# Designing a nanobody against a Pseudomonas syringae lipoyl-binding protein

The target is a lipoyl-binding domain-containing protein from Pseudomonas syringae.

Target sequence: MSLNAAGPASESAGPSEAVDPQAVLTPVAGSLHTWVVEDGESVSAGQVIAVVEAMKMETSVLAPCAGDVNITQPAGTYLEAGSLIGRIKTVN

Starting nanobody, numbered sequentially rather than by an antibody scheme: QVQLQESGGGLVQAGGSLRLSCAASGNIFNIIVDGWYRQAPGKEREFVAGILSSGSTHYADSVKGRFTISRDNAKNTVYLQMNSLKPEDTAVYYCAVVLRRPGSEYGFDKYWGQGTQVTVSS

Computed backbone of the complex, before any changes:
Amino acid sequence: MSLNAAGPASESAGPSEAVDPQAVLTPVAGSLHTWVVEDGESVSAGQVIAVVEAMKMETSVLAPCAGDVNITQPAGTYLEAGSLIGRIKTVN
Amino acid sequence: QVQLQESGGGLVQAGGSLRLSCAASGNIFNIIVDGWYRQAPGKEREFVAGILSSGSTHYADSVKGRFTISRDNAKNTVYLQMNSLKPEDTAVYYCAVVLRRPGSEYGFDKYWGQGTQVTVSS
Repeated sequence: MSLNAAGPASESAGPSEAVDPQAVLTPVAGSLHTWVVEDGESVSAGQVIAVVEAMKMETSVLAPCAGDVNITQPAGTYLEAGSLIGRIKTVN
Repeated sequence: QVQLQESGGGLVQAGGSLRLSCAASGNIFNIIVDGWYRQAPGKEREFVAGILSSGSTHYADSVKGRFTISRDNAKNTVYLQMNSLKPEDTAVYYCAVVLRRPGSEYGFDKYWGQGTQVTVSS
């Protein structure tokens, strides 16, 4: 029995669920075509760090914040939308 | 194998404009993304703007609405139009290109230019 199934008002589970601001998530389903940064590389918020290919189209994956990239999925992996492919470790 | 040469830097007063160019030469195949980065004295290099081979563009928040990246494929040249310049934009500006590594399904190579100085006086 799912604890989250209690809301009948809107069938759309909106994007208001908890978002990890350091998680690198794919925006679409598709193949993780390439990383364009190395594991451990410093990145800035909004920087292109990977490319996902879906239906012959390339979609950018952007760094959600500044920090060092921790890659958790290799290029060539097929992923559903919202899949975690890395995290940004903020360095202080 | 790939060389990048930036140009267009210089001294400009606050509120002014500059256009940077990054000319690429050598074996330029399978471009994934071109980018502009900058490094101010005592700071780490930071992302400024990027353009995918598809033409999709992305910008650092600090430059959105003031800077525009573009690419001329016929000239293998990437531009950064910088408007409404502020003293905080003072830095050495570098271009970079990311290419698919030949013979690799998923590998990439990144190449950097030598940098061009932009100085914005108040």

All structures and binding changes here are computed predictions, not experimental observations.

## Round 1: L52P+R100V

The calculation disfavors L52P+R100V. In CDR3, arginine hydrogen-bonds to target H33 and T34, whereas valine has no polar side chain and only grazes H33. In CDR2, proline sits closer against target V48 than leucine does. Nearby, binder S53 gains a hydrogen bond to target E58, but binder H58 loses its hold on target S60. The lost bonds may outweigh the gains, though neither substitution can be blamed individually.

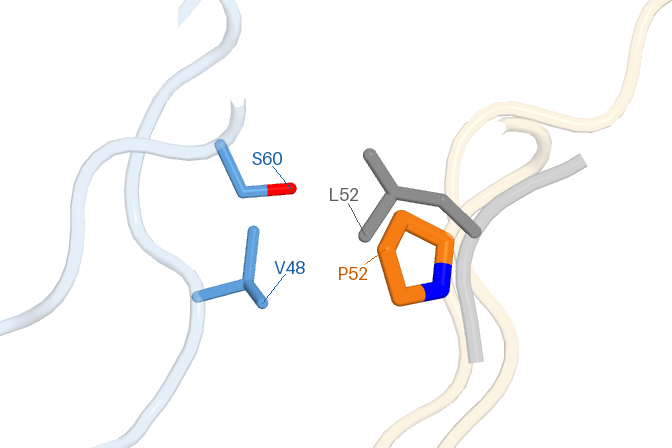
L52P beside target V48 and S60, with the old side chain in gray, the new one in orange and target residues in blue. Only one of the repeated predictions is pictured each time, with dashes for its possible hydrogen bonds; the text follows the consensus of the predictions, so the two can differ.

## Round 2: S56E+F108Y

S56E+F108Y is disfavored as well. Glutamate gives CDR2 position 56 a new hydrogen bond to target S60. In CDR3, phenylalanine lies along target W35 through E38, while tyrosine shifts toward T34 and bonds to the backbone of V37 and E38. Burying polar groups means stripping away water, a cost these bonds may not repay.

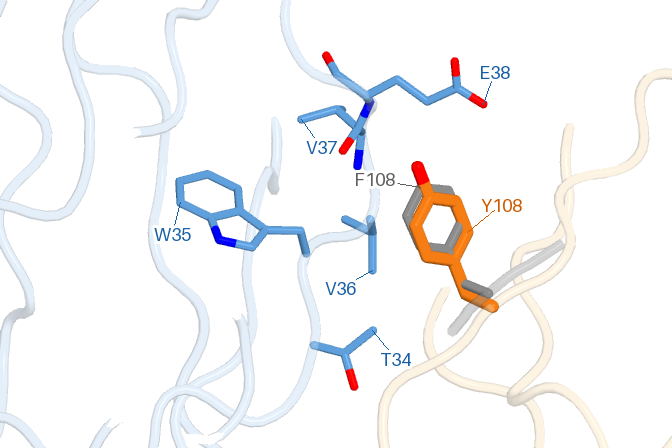
F108Y with target T34, W35, V36, V37 and E38.

## Round 3: V98T

With V98T, the calculation sees little change. Threonine has nearly the shape of valine, and both rest against target V36 from CDR3. Binder R100 loses its hydrogen bond to target T34 at no evident cost.

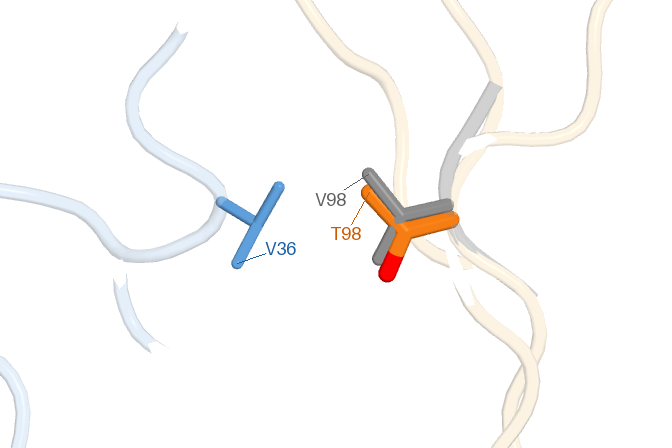
V98T next to target V36.

## Round 4: P102R

P102R is neither favored nor disfavored. Neither side chain makes lasting contact with the target from this CDR3 position, so the added charge probably just meets solvent.

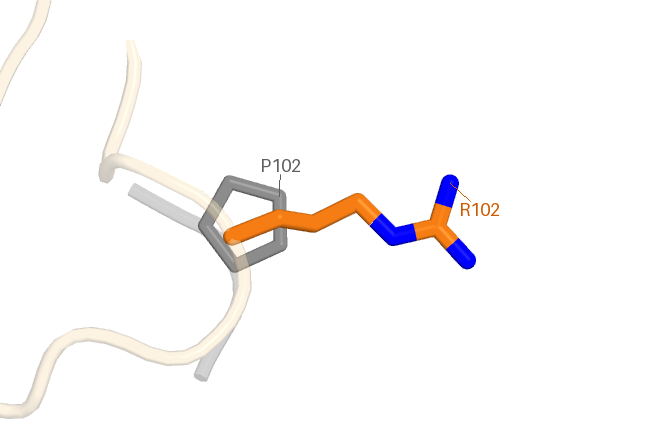
P102R, with no target residue close enough to draw.

## Round 5: V33L

V33L comes out level with the incumbent. Valine and leucine both offer target V36 a hydrophobic partner from CDR1, and the longer side chain finds nothing more to touch in this model.

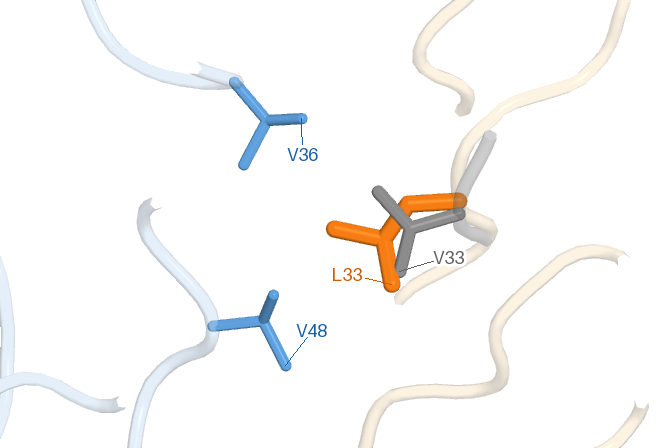
V33L with target V36 and V48.

## Round 6: I32L+Y106S

This pair, I32L+Y106S, is disfavored by the calculation. Leucine preserves the CDR1 contacts with target T34 and V36. In CDR3, tyrosine lies against target A75 and G76 and bonds to T34 through its backbone, while serine merely brushes T34 and A75. Binder R100 also loses its bond to T34. The grip around T34 looks looser, but the round cannot apportion the loss.

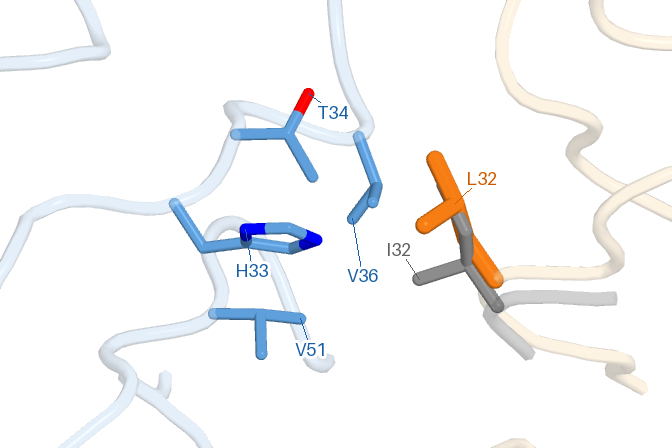
I32L among target H33, T34, V36 and V51.

## Round 7: H58D+L99Q

The calculation favors H58D+L99Q, and both substitutions enter the incumbent. At CDR2 position 58, aspartate retains histidine's contacts with target V48 and L62 and its hydrogen bond to S60, with less bulk against that serine. A compact carboxylate may suit the hydroxyl well. CDR3 position 99 stays off the target, although glutamine could influence the loop indirectly, so the credit belongs to the pair.

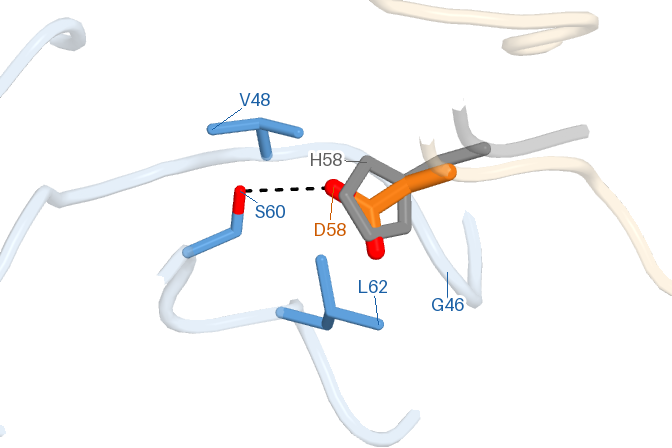
H58D with target G46, V48, S60 and L62.

## Round 8: V98T

On the updated incumbent, V98T again makes no appreciable difference. Contact with target V36 persists, suggesting that a small branched side chain suffices, with or without a hydroxyl.

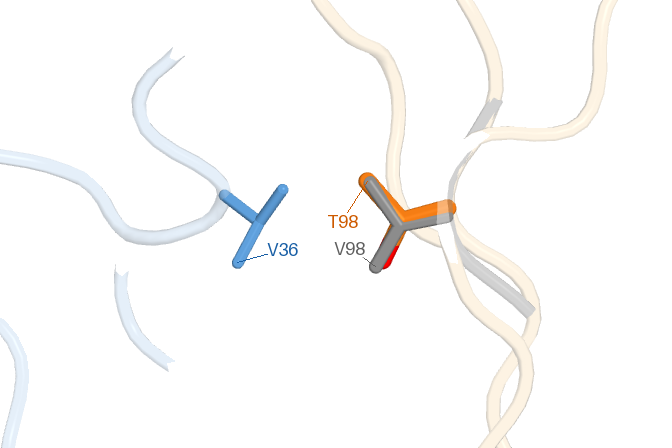
V98T beside target V36.

## Round 9: L52Q

L52Q is strongly disfavored. The incumbent's leucine lies against target E58 and S60, but with glutamine the model cannot place the nanobody reliably. There are no new contacts to interpret, though one plausible reading is that this CDR2 site needs nonpolar bulk that a flexible amide cannot supply.

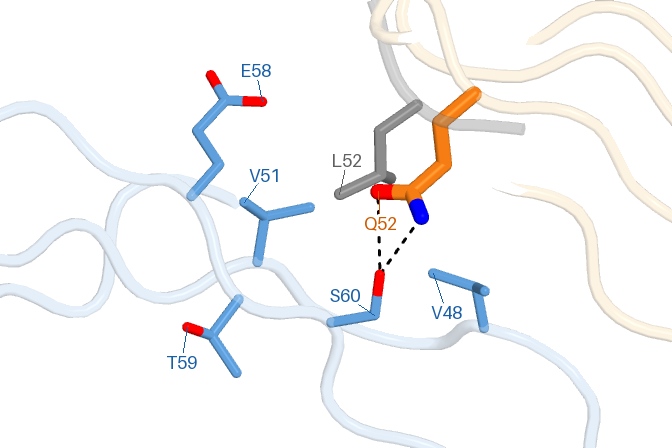
L52Q with target V48, V51, E58, T59 and S60.

## Round 10: S54D+Y106H

The calculation heavily disfavors S54D+Y106H. CDR2 position 54 skims target E58 before and after, but aspartate brings a negative charge to that acidic neighbor. Histidine at binder 106 keeps the contact with target A75, loses G76, and forms hydrogen bonds with the H33 backbone and T34. Charge repulsion is a reasonable suspect, though it is not tested separately.

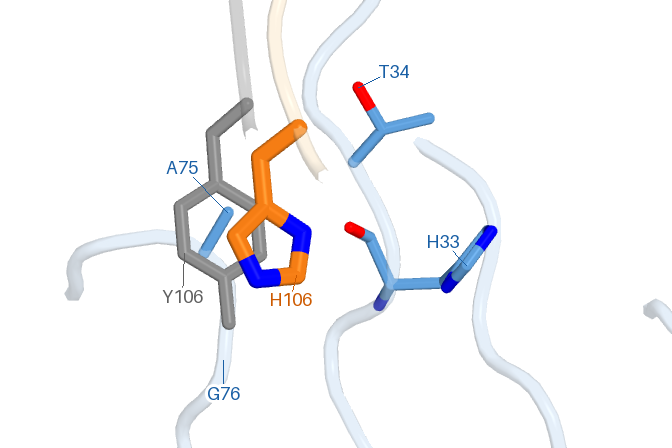
Y106H with target H33, T34, A75 and G76.

## Round 11: Y106S

Alone, Y106S leaves the prediction essentially unchanged. The ring's contacts with target A75 and G76 disappear, and serine only just reaches T34. In this incumbent, the aromatic contact seems dispensable.

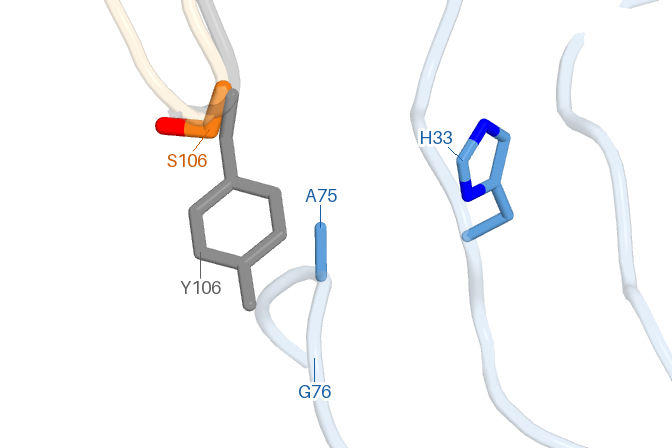
Y106S near target H33, A75 and G76.

## Round 12: L52F+D58R

L52F+D58R is disfavored by a wide margin, and no dependable complex emerges. The incumbent's L52 meets target E58 and S60, while its D58 bonds to S60 and touches V48 and L62. Both replacements are larger, and arginine reverses a charge, so either could disrupt the fit of CDR2.

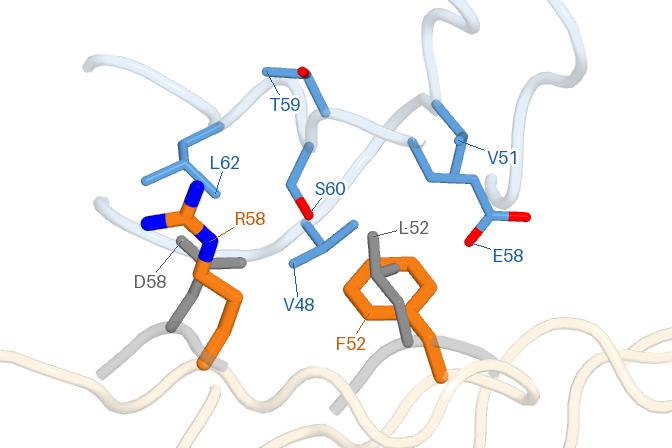
L52F+D58R with target V48, V51, E58, T59, S60 and L62.

## Round 13: K110R

The calculation is indifferent to K110R. Both CDR3 side chains form a salt bridge with target E41, and arginine adds a hydrogen bond to the target's V36 backbone. The shared positive charge may be what matters.

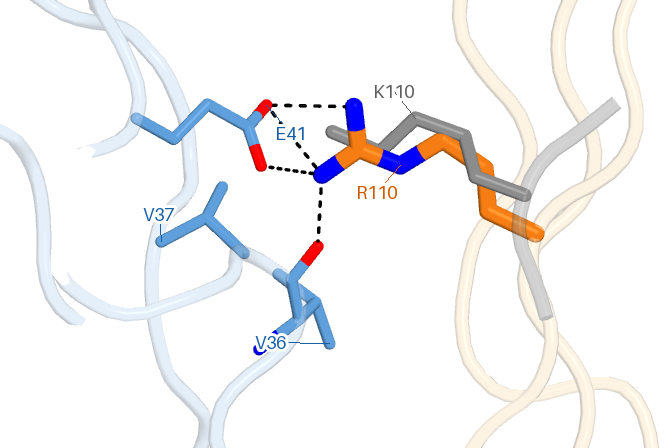
K110R with target V36, V37 and E41.

## Round 14: S54G+R100V

S54G+R100V is sharply disfavored, leaving the binding arrangement uncertain. Glycine removes a hydroxyl near target E58, and valine cannot reproduce arginine's hydrogen bond to target T34. R100V has now appeared in two disfavored pairs, which casts suspicion on it without isolating its effect.

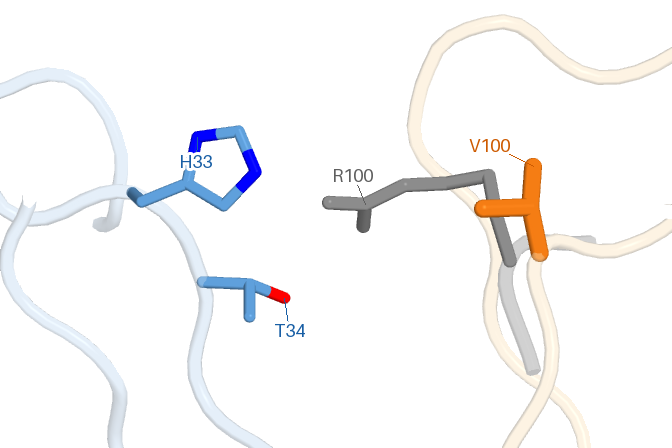
R100V near target H33 and T34, with the variant laid onto the earlier design's pose.

## Round 15: V33L+S53G

V33L+S53G is favored by the calculation, and the pair carries forward. Leucine now reaches target V48 as well as V36, and the binder's framework F47 also meets V48. Glycine gives up serine's hydrogen bond to target E58, but neighboring binder S54 forms one instead. Perhaps a more flexible CDR2 lets the hydrophobic surfaces close together. V33L alone was neutral in an earlier background, and S53G has no solo test, so their shares remain unknown.

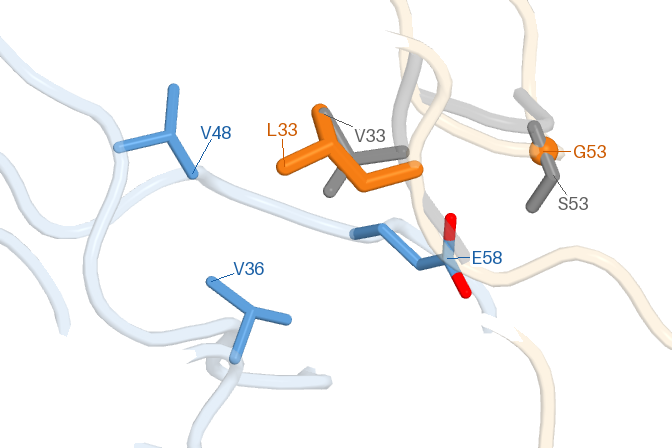
V33L+S53G with target V36, V48 and E58.

## Round 16: Y106F

Y106F draws no clear preference from the calculation. Phenylalanine covers target A75 and G76 as tyrosine does, so the hydroxyl appears to contribute little.

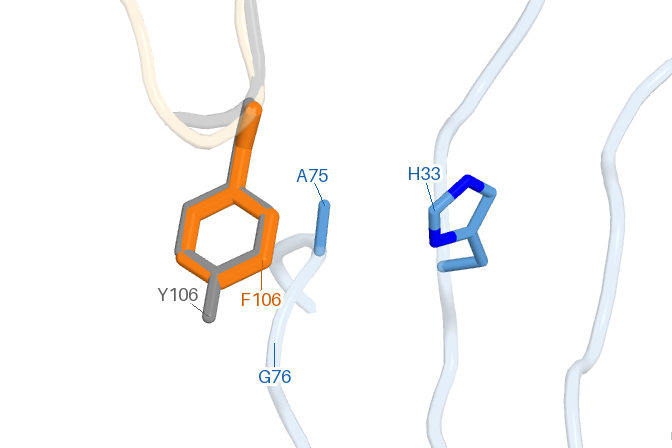
Y106F beside target H33, A75 and G76.

## Round 17: I32L

The calculation favors I32L, which joins the incumbent. Both isomers rest against target T34, so the contacts do not explain the gain, though leucine's different branching may fit CDR1 better. The substitution was part of a disfavored pair in round 6, but with Y106S and in a different background.

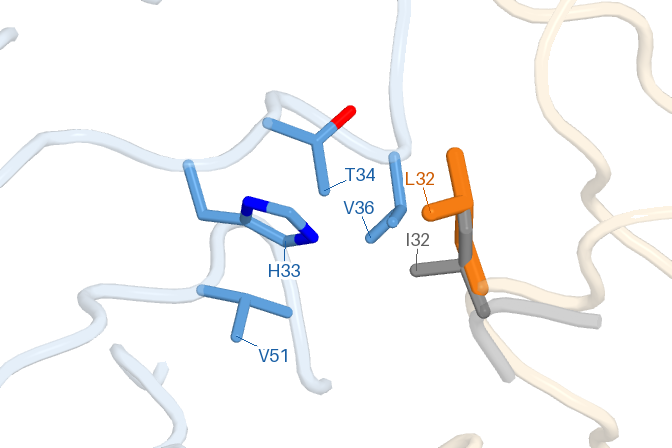
I32L with target H33, T34, V36 and V51.

## The final design

The best design overall carries I32L+V33L+S53G+H58D+L99Q. The calculation strongly favors it over the starting nanobody and models its interface with confidence.

Final sequence: QVQLQESGGGLVQAGGSLRLSCAASGNIFNILLDGWYRQAPGKEREFVAGILGSGSTDYADSVKGRFTISRDNAKNTVYLQMNSLKPEDTAVYYCAVVQRRPGSEYGFDKYWGQGTQVTVSS

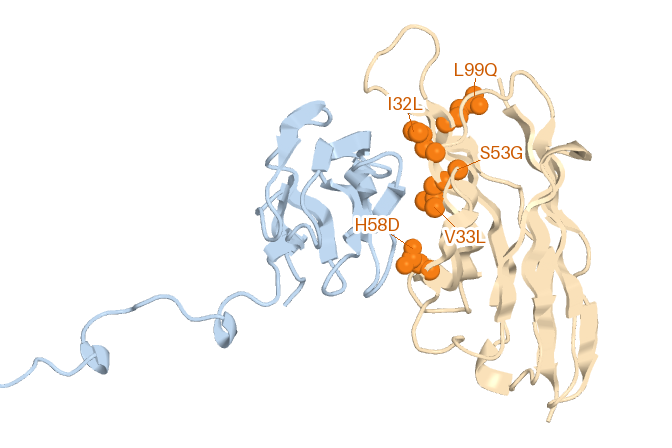
The whole final complex, with the target in pale blue, the binder in pale orange and side chains that differ from the start as orange spheres.

## What this target wants from a binder

The predictions favor hydrophobic cover over target V36 and V48. Binder L33 spans both, V98 adds to the V36 contact, where threonine serves equally, and F108 lies along target W35 through E38. Leucine is preferred to isoleucine at binder 32, against target T34. The framework participates too, though it was never varied: binder Y37 meets target Q47, and binder F47 covers target G46 through V48 while bonding to S44 through its backbone.

In CDR2, the favored arrangement is leucine at 52 against target V51 and E58, glycine at 53, serine at 54 bonding to target E58, and aspartate at 58 bonding to target S60. In CDR3, it retains R100 bonding to target H33 and T34, with lysine or arginine at 110 opposite target E41. Binder positions 102 and 106 look more forgiving.

The clearest substitution to avoid is L52Q. Proline or phenylalanine at binder 52, aspartate or glycine at 54, arginine at 58, valine at 100 and the S56E+F108Y combination also warrant caution, although the evidence against them comes only from pairs. Extra hydrogen bonds alone do not ensure better predicted binding, and a substitution that disappoints in one setting can be worth retrying in another.